# Mutating a nanobody against an Imm53 family immunity protein

The target is an Imm53 family immunity protein from Pectobacterium: MNNEILLYLQSWYLSKCNGEWEHHHGIDISTIDNPGWKVVLTGENGRRSIEMNNDLDESDWVVIKANDGEFKAYGDPEKLNFIFEKLKEWLD

The starting nanobody, numbered sequentially like the target: QVQLVESGGGLVQAGGSLRLACIASGRLSGRLGMAWFRQAPGKEREFVAAIDWSGSTTYYGESVKGRFTISRDNAKNTVYLQMNRLKPEDTAVYFCAASFDRPSSLLYESVYVFWGQGTQVTVSS

In silico complex, binder last:
């Protein structure tokens, strides 16, 4: 995993915390039994939309649905870093 | 790209039956849970039923339990909703939806990433 992306997300999270926001929002990262990864971030606003539906085969697929306030992504077991790069782009 | 297309809607008298179909097209490498939601005019979208990719786990909304049955035929990439003993209150646009999430999460609208355009069901009294 790229250390730059981890530090970016850490700084982003710190910037959002205000005593109230973090009770309702944040980032959830989990495995799913497809198998694969799920990454969901809530609590943003005014972000650009991302729509990605790349499904090449059982070992090479990713779906990203992001709107102005929520980033939602699912991908195969090797897509975690790719999803994080797209999340960083969405947060920029 | 995954596309979901609903069919089988129409006008039916109260007490009648309809069978909706949702055909998934496009290359899908993941295992998809599928669901039906419905939206009546002026109301929020409501969960109706869900089924995991294997067909072994199903969920039903309270207002449809015992009357509606969800099933799937993975060879045809199709999910069905058999609707029996229809009531005027079942009148709505019915949407098919798909999710990559685990079976235990399939009753929650937020987990669905693909949606069909919907099919109208009208139940006359």
């Amino acid at each position: 995993m790229n250390n730059e992306i981890l530090l970016y997300l850490q700084s982003w999270y710190l910037s959002k915390c205000n005593g109230e926001w973090e009770h309702h929002h944040g980032i959830d990262i989990s495995t799913i039994d497809n198998p694969g990864w799920k990454v969901v971030l809530t609590g943003e606003n005014g972000r650009r939309s991302i729509e990605m539906n790349n499904d090449l085969d059982e070992s090479d697929w990713v779906v990203i649905k992001a709107n102005d306030g929520e980033f939602k992504a699912y991908g195969d077991p090797e897509k975690l870093n790719f999803i994080f790069e797209k999340l960083k782009e969405w947060l920029d | 790209q995954v596309q979901l297309v609903e069919s089988g809607g129409g006008l039916v008298q109260a007490g009648g039956s309809l069978r909706l179909a949702c055909i998934a097209s496009g290359r899908l490498s993941g295992r998809l849970g599928m669901a039906w939601f419905r939206q009546a005019p002026g109301k929020e979208r409501e969960f109706v039923a869900a089924i995991d990719w294997s067909g072994s786990t199903t969920y039903y909304g309270e207002s449809v339990k015992g009357r509606f049955t969800i099933s799937r035929d993975n060879a045809k990439n199709t999910v069905y909703l058999q609707m029996n003993r229809l009531k005027p209150e079942d009148t709505a646009v019915y949407f098919c939806a798909a999710s990559f999430d685990r079976p235990s999460s399939l009753l929650y609208e937020s987990v669905y990433v693909f949606w069909g355009q919907g099919t109208q069901v009208t139940v006359s009294s």

All structures here are computed, and every verdict on binding is a prediction from a modelled interface, not a measurement.

## Phenylalanine 100 to leucine, valine 113 to leucine

Both mutations lie in the binder's CDR3 loop. Phe100 rests on the target's Trp61, Val63 and Tyr74, and Val113 on its Lys65, Lys72 and Tyr74.

The modelled interface improves, and this mutant becomes the best design so far. The leucines keep those partners, although position 100 loses a backbone hydrogen bond to the target's Asn34. In CDR1, Leu28 settles against the target's Asp55 and Trp61 as Ser29 withdraws. Leucine may fit these greasy surfaces better, but neither mutation can be credited alone.

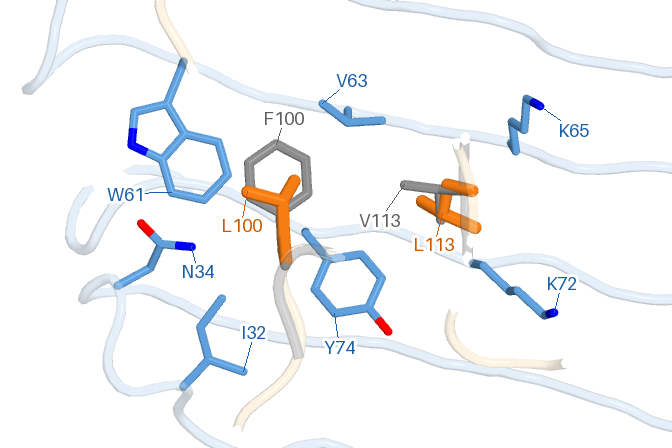
Phenylalanine 100 and valine 113 to leucine, with old side chains gray, new ones orange, and target residues including Trp61, Val63 and Tyr74 blue. Each close-up shows one of several predicted models, with close polar atoms joined by dashes; the text counts only contacts that most of the models share.

## Glycine 26 to aspartate, leucine 113 to isoleucine

Gly26 in CDR1 grazes the target's Asp55, while Leu113 lies against its Lys65, Lys72 and Tyr74.

The pair is predicted to be tolerated, without displacing the best design so far. Asp26 sits near a like charge, Ile113 loses Lys72, and the binder's Arg31 and Phe114 gain contacts. Small gains and losses may cancel.

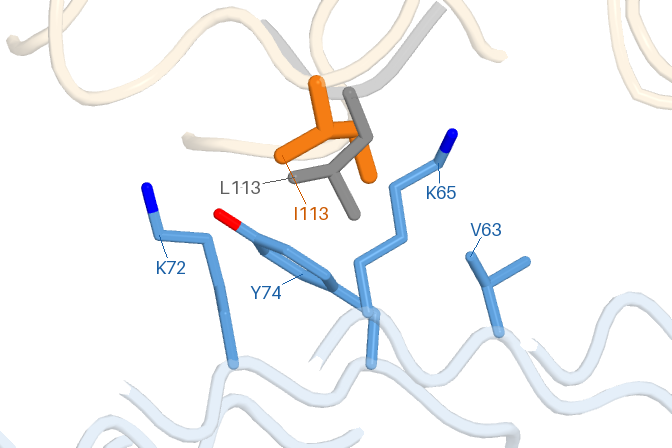
Leucine 113 to isoleucine, beside the target's Val63, Lys65, Lys72 and Tyr74.

## Leucine 100 to serine, serine 110 to arginine

Leu100 covers the target's Trp61, Val63 and Tyr74. Ser110, also in CDR3, hydrogen-bonds through its backbone to the target's Lys72.

Computed binding falls sharply, and the model cannot place the binder reliably. Serine is probably too small and polar for the hydrophobic patch, and arginine may be repelled by the lysine.

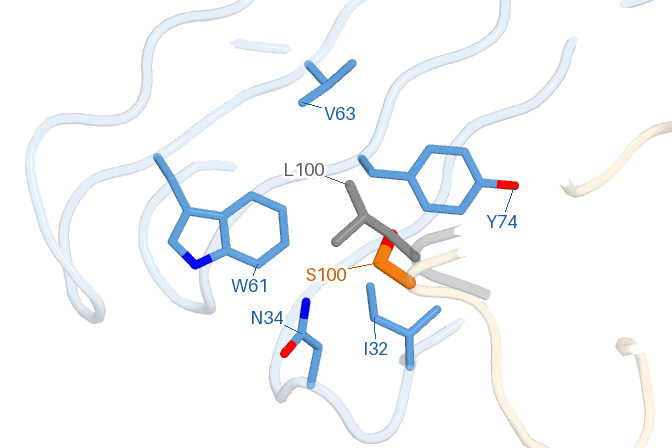
Leucine 100 to serine, near the target's Trp61, Val63 and Tyr74.

## Leucine 100 to methionine, phenylalanine 114 to tryptophan

Leu100 and Phe114 of CDR3 both touch the target's Val63, with Leu100 also reaching Trp61 and Tyr74.

The mutant scores about level with the best design so far, which stays. Met100 loses Val63 but keeps both aromatic partners and adds a backbone hydrogen bond to the target's Asn34. Trp114 still meets Val63. Both positions seem to accept some variety among hydrophobic side chains.

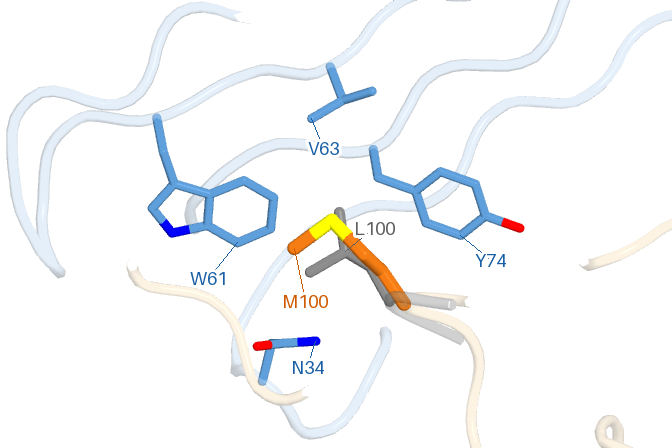
Leucine 100 to methionine, with the target's Asn34, Trp61, Val63 and Tyr74.

## Arginine 27 to lysine, leucine 113 to proline

Arg27 in CDR1 runs along the target's Asp55, Leu56 and Asp57. Leu113 contacts the target's Lys65, Lys72 and Tyr74, with a backbone hydrogen bond to Lys65.

The modelled interface deteriorates. Lys27 keeps the charge but loses Leu56, and Pro113 only brushes Lys65. Proline has no backbone NH and restricts the chain, which may pull this stretch away from the target.

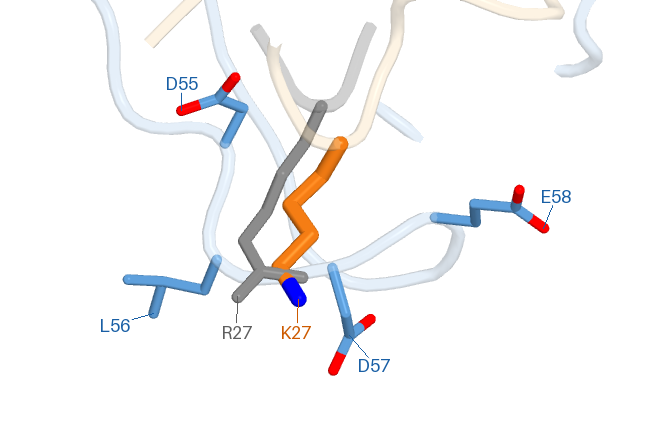
Arginine 27 to lysine, along the target's Asp55 to Glu58.

## Leucine 28 to asparagine, aspartate 101 to asparagine

Leu28 leans on the target's Asp55 and Trp61. Asp101 in CDR3 forms a salt bridge with the target's Lys38 and a hydrogen bond with its Tyr74.

The result is a large predicted loss, with no dependable docking. Asparagine resembles aspartate in shape but has no charge for a salt bridge, and it is a polar substitute for leucine. Either change could be responsible.

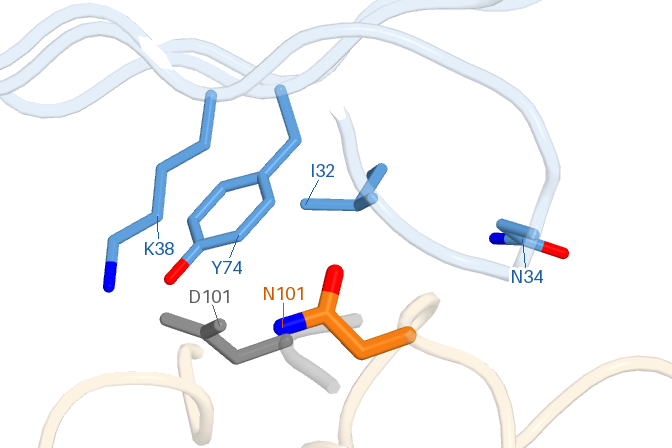
Aspartate 101 to asparagine, facing the target's Lys38 and Tyr74.

## Arginine 102 to glutamate, phenylalanine 114 to glutamine

Arg102 in CDR3 hydrogen-bonds to the backbone of the target's Thr31, and Phe114 touches its Val63.

This mutant scores far below the best design so far, and its placement is uncertain. Glutamate would bring negative charge near the target's Asp33, while glutamine would offer Val63 a polar neighbour.

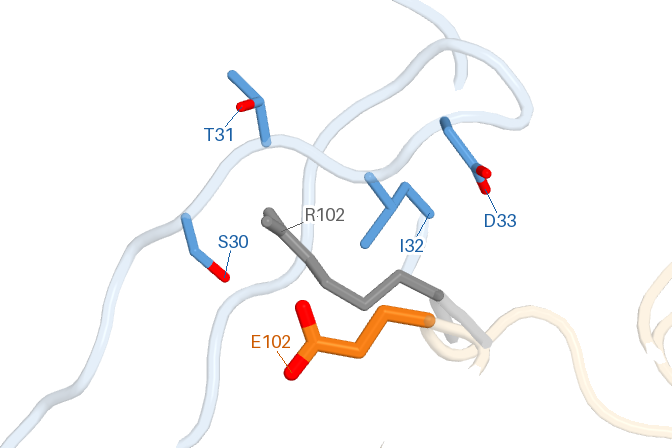
Arginine 102 to glutamate, beside the target's Ser30 to Asp33.

## Glycine 26 to alanine, leucine 100 to asparagine, arginine 102 to valine

Gly26 skims the target's Asp55, Leu100 covers its Trp61, Val63 and Tyr74, and Arg102 bonds to its Thr31 backbone.

Computed binding goes down. Ala26 has no lasting contact, Asn100 loses Val63, and Val102 trades the hydrogen bond for contact with the target's Ile32. The binder's Arg27 also lets go of Leu56. Putting a polar group on the hydrophobic patch plausibly contributes.

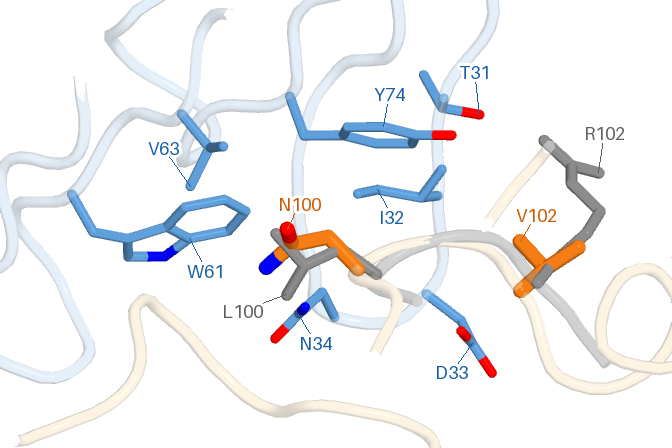
Leucine 100 to asparagine and arginine 102 to valine, near the target's Thr31, Ile32, Trp61, Val63 and Tyr74.

## Arginine 102 to lysine, valine 111 to isoleucine, leucine 113 to isoleucine

Within CDR3, Arg102 bonds to the target's Thr31, Val111 lightly touches its Tyr74, and Leu113 spans its Lys65, Lys72 and Tyr74.

Together these mutations are predicted to be damaging. Lys102 loses the hydrogen bond, Ile111 remains peripheral, and Ile113 again loses Lys72. Since Ile113 appeared in a tolerated mutant, suspicion falls more on the other changes. Positive charge alone may not replace arginine's broad hydrogen-bonding group.

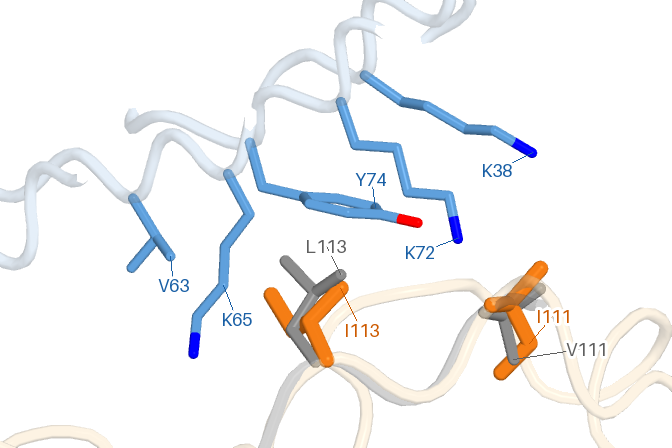
Leucine 113 and valine 111 to isoleucine, near the target's Lys38, Lys65, Lys72 and Tyr74.

## Leucine 28 to tyrosine, tryptophan 53 to leucine, leucine 100 to tyrosine

Leu28 and Leu100 share the target's Trp61. The binder's Trp53, in CDR2, makes glancing contact with the target's Asp33.

The modelled interface deteriorates. Tyr28 leaves Trp61 for the target's Asp55 to Glu58, Leu53 meets its Asp33 and Asn34, and Tyr100 keeps leucine's partners. The binder's Arg27 loses a backbone hydrogen bond to Asp55. The added contacts bring no net benefit, perhaps because they cover polar groups that prefer water.

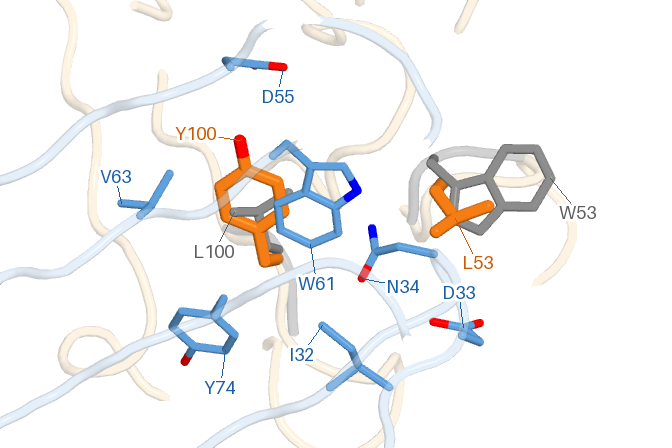
Leucine 100 to tyrosine and tryptophan 53 to leucine, near the target's Asp33, Asn34, Trp61 and Tyr74.

## Arginine 27 to asparagine, tryptophan 53 to serine

Arg27 follows the target's Asp55 to Asp57 and hydrogen-bonds to the Leu56 backbone. The binder's Trp53 sits at the rim, by the target's Asp33.

This is a predicted gain, and both mutations are carried forward. The Asn27 side chain bonds to the backbone of both Asp55 and Leu56, and the binder's Arg31 gains contact with the target's Glu58. Ser53 makes no lasting contact. A short amide may match this exposed backbone better than a long, flexible arginine, though removing the tryptophan could also help.

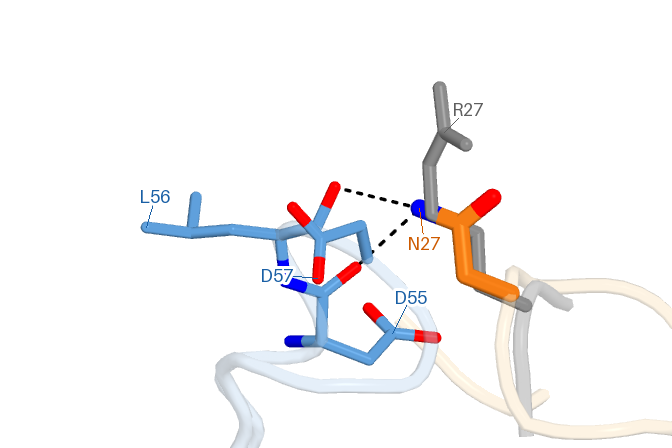
Arginine 27 to asparagine, against the target's Asp55, Leu56 and Asp57.

## Asparagine 27 to aspartate, aspartate 101 to glutamate, arginine 102 to histidine

Asn27 bonds to the target's backbone at Asp55 and Leu56. Asp101 pairs with the target's Lys38, and Arg102 contacts its Thr31 and Ile32.

Computed binding drops steeply, leaving no trustworthy pose. Each mutation looks conservative, yet Asp27 replaces a hydrogen-bond donor with negative charge beside acidic residues. Glu101 may be too long for the salt bridge, and His102 too short to reach Thr31.

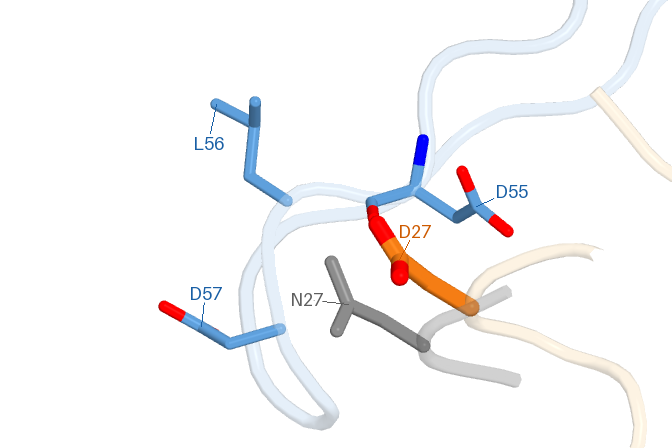
Asparagine 27 to aspartate, by the target's Asp55, Leu56 and Asp57.

## Proline 103 to lysine, valine 111 to isoleucine

These CDR3 residues only brush the target, Pro103 at Asp33 and Val111 at Tyr74.

The pair is predicted to be severely damaging, and the binder finds no reliable position. Such faint contacts do not explain this. An earlier mutant with Ile111 still docked, so proline may be needed to shape the loop.

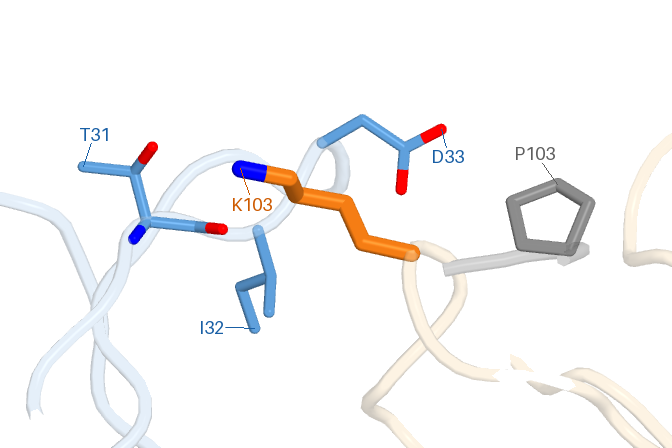
Proline 103 to lysine, laid onto the earlier design's pose near the target's Thr31, Ile32 and Asp33.

## Serine 29 to alanine, serine 110 to glutamate, phenylalanine 114 to isoleucine

Ser29 now has no lasting contact. Ser110 bonds through its backbone to the target's Lys72, and Phe114 touches its Val63.

Computed binding goes up, making this the best design so far. The mutated positions keep the same contacts, but the binder's Leu113 now reaches Val63, and its Val2 and Leu28 gain contacts with the target's Asp55. The smaller Ile114 may let the binder settle closer. Glu110 may also complement the nearby lysine, although no salt bridge appears.

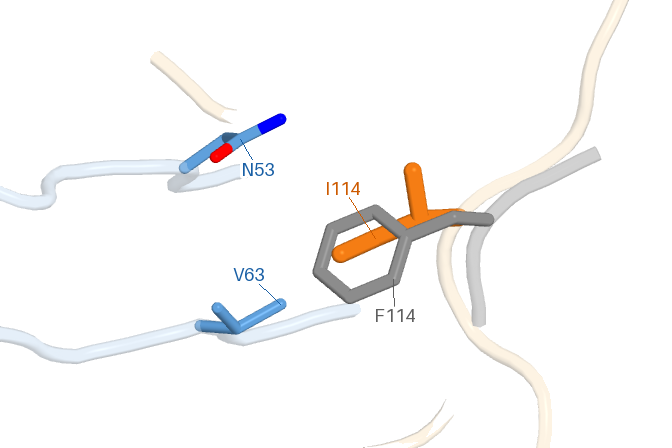
Phenylalanine 114 to isoleucine, beside the target's Asn53 and Val63.

## Asparagine 27 to arginine, leucine 113 to valine, isoleucine 114 to phenylalanine

These mutations restore starting residues. Asn27 bonds to the target's Asp55 and Leu56, while Leu113 and Ile114 share its Val63.

The modelled interface deteriorates greatly. Arg27 lacks asparagine's side-chain bond to the Asp55 backbone, Val113 misses Val63, and Phe114 keeps it. The new contacts of the binder's Val2 and Leu28 vanish. The three replaced residues evidently matter as a group, though their shares are unknown.

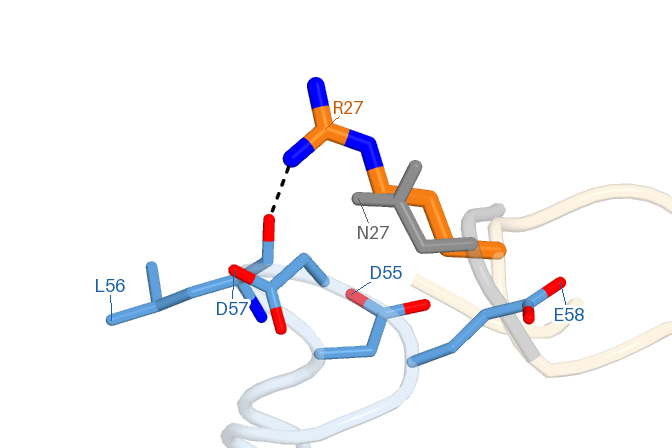
Asparagine 27 to arginine, along the target's Asp55 to Glu58.

## Arginine 31 to serine, aspartate 101 to glutamine, arginine 102 to tryptophan

The binder's Arg31, in CDR1, hydrogen-bonds to the target's backbone at Asn34 and Glu58. Asp101 holds the target's Lys38 and Tyr74, and Arg102 lies along its Thr31 to Asp33.

A large predicted loss follows, and no convincing complex forms. The mutant probably gives up the salt bridge and both arginines' hydrogen bonds at once.

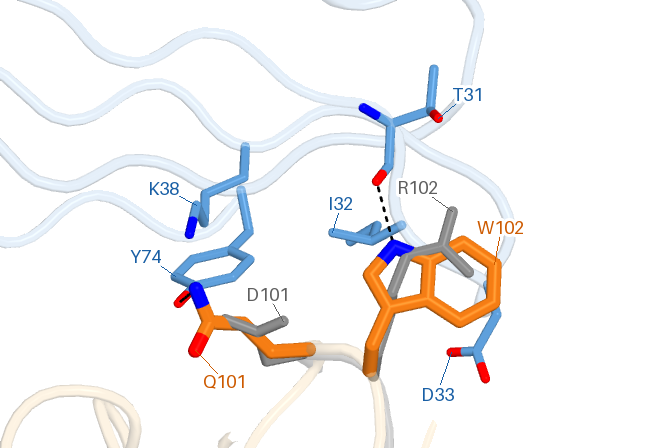
Aspartate 101 to glutamine and arginine 102 to tryptophan, near the target's Thr31, Asp33, Lys38 and Tyr74.

## Asparagine 27 to arginine, threonine 57 to isoleucine, arginine 102 to glycine

Asn27 engages the target's Asp55 to Asp57, and Arg102 its Thr31 to Asp33. The binder's Thr57, in CDR2, has no consistent partner.

This mutant scores below the best design so far. Ile57 stays clear of the target, and Gly102 only grazes Asp33. With Arg27, the side-chain bond to the Asp55 backbone is again missing, as is Leu28's bond to that residue. Positions 27 and 102 are the likely causes.

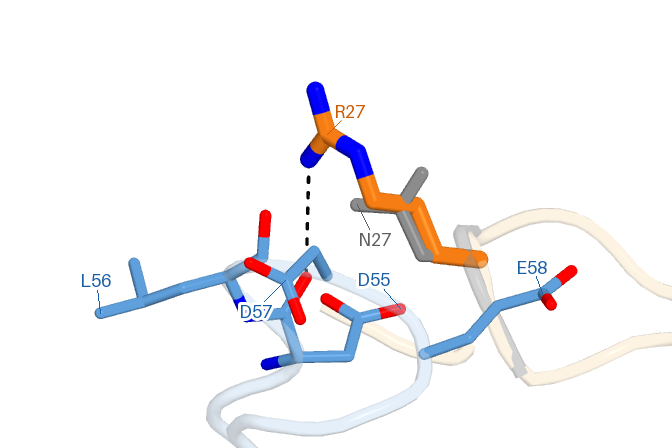
Asparagine 27 to arginine, beside the target's Asp55, Leu56, Asp57 and Glu58.

## Serine 99 to asparagine, aspartate 101 to proline

Ser99 in CDR3 just reaches the target's Tyr74. Asp101 hydrogen-bonds to that tyrosine and pairs with the target's Lys38.

Computed binding goes down sharply, and the pose becomes unreliable. Proline can make neither of aspartate's polar interactions and may distort the loop, though Asn99 could contribute too.

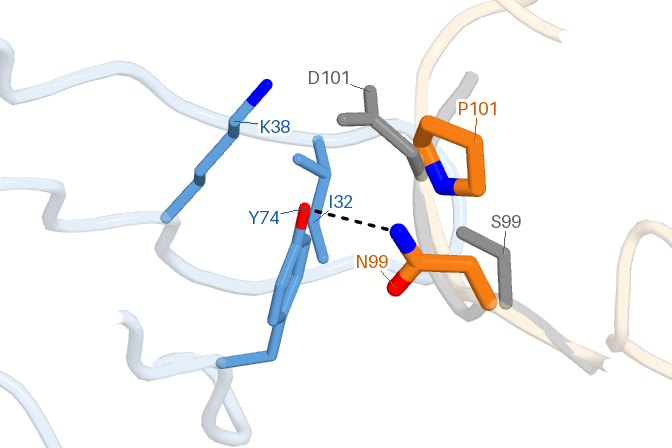
Aspartate 101 to proline and serine 99 to asparagine, near the target's Ile32, Lys38 and Tyr74.

## What the predictions favor

The best design overall carries Asn27, Ala29, Ser53, Leu100, Glu110, Leu113 and Ile114. It scores far above the start, with a confidently modelled interface.

Its sequence is: QVQLVESGGGLVQAGGSLRLACIASGNLAGRLGMAWFRQAPGKEREFVAAIDSSGSTTYYGESVKGRFTISRDNAKNTVYLQMNRLKPEDTAVYFCAASLDRPSSLLYEEVYLIWGQGTQVTVSS

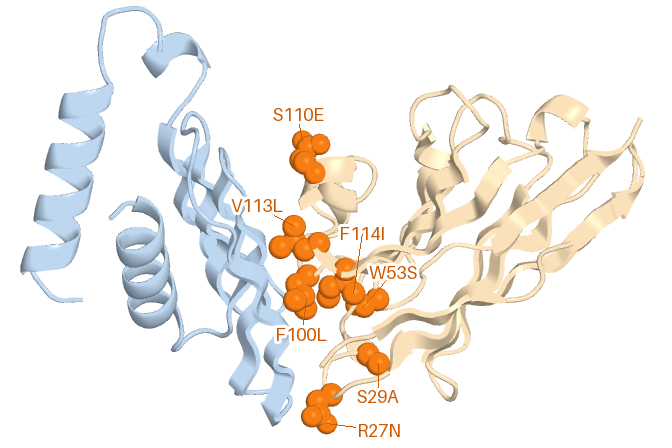
The final complex, with the target pale blue, the binder pale orange, and side chains that differ from the start as orange spheres.

The predictions favor medium-sized hydrophobic side chains over the target's Trp61, Val63 and Tyr74 and along its Lys65 and Lys72. The binder supplies leucines at 28, 100 and 113, and isoleucine at 114. Larger aromatics bring no predicted gain in the combinations tried.

Around this patch, the predictions favor precise polar partners: Asp101 for the target's Lys38 and Tyr74, and Asn27, Arg31 and Arg102 for exposed target backbone. Every mutant replacing Asp101 loses its pose, and every one replacing Arg102 scores lower, although all carry other mutations too.

They argue against polar residues at binder positions 28, 100 and 114, proline at 113, and removing Pro103. Charge seems best matched to its surroundings, so avoid acids at 27 and 102, near the target's aspartates, and arginine at 110, near its Lys72.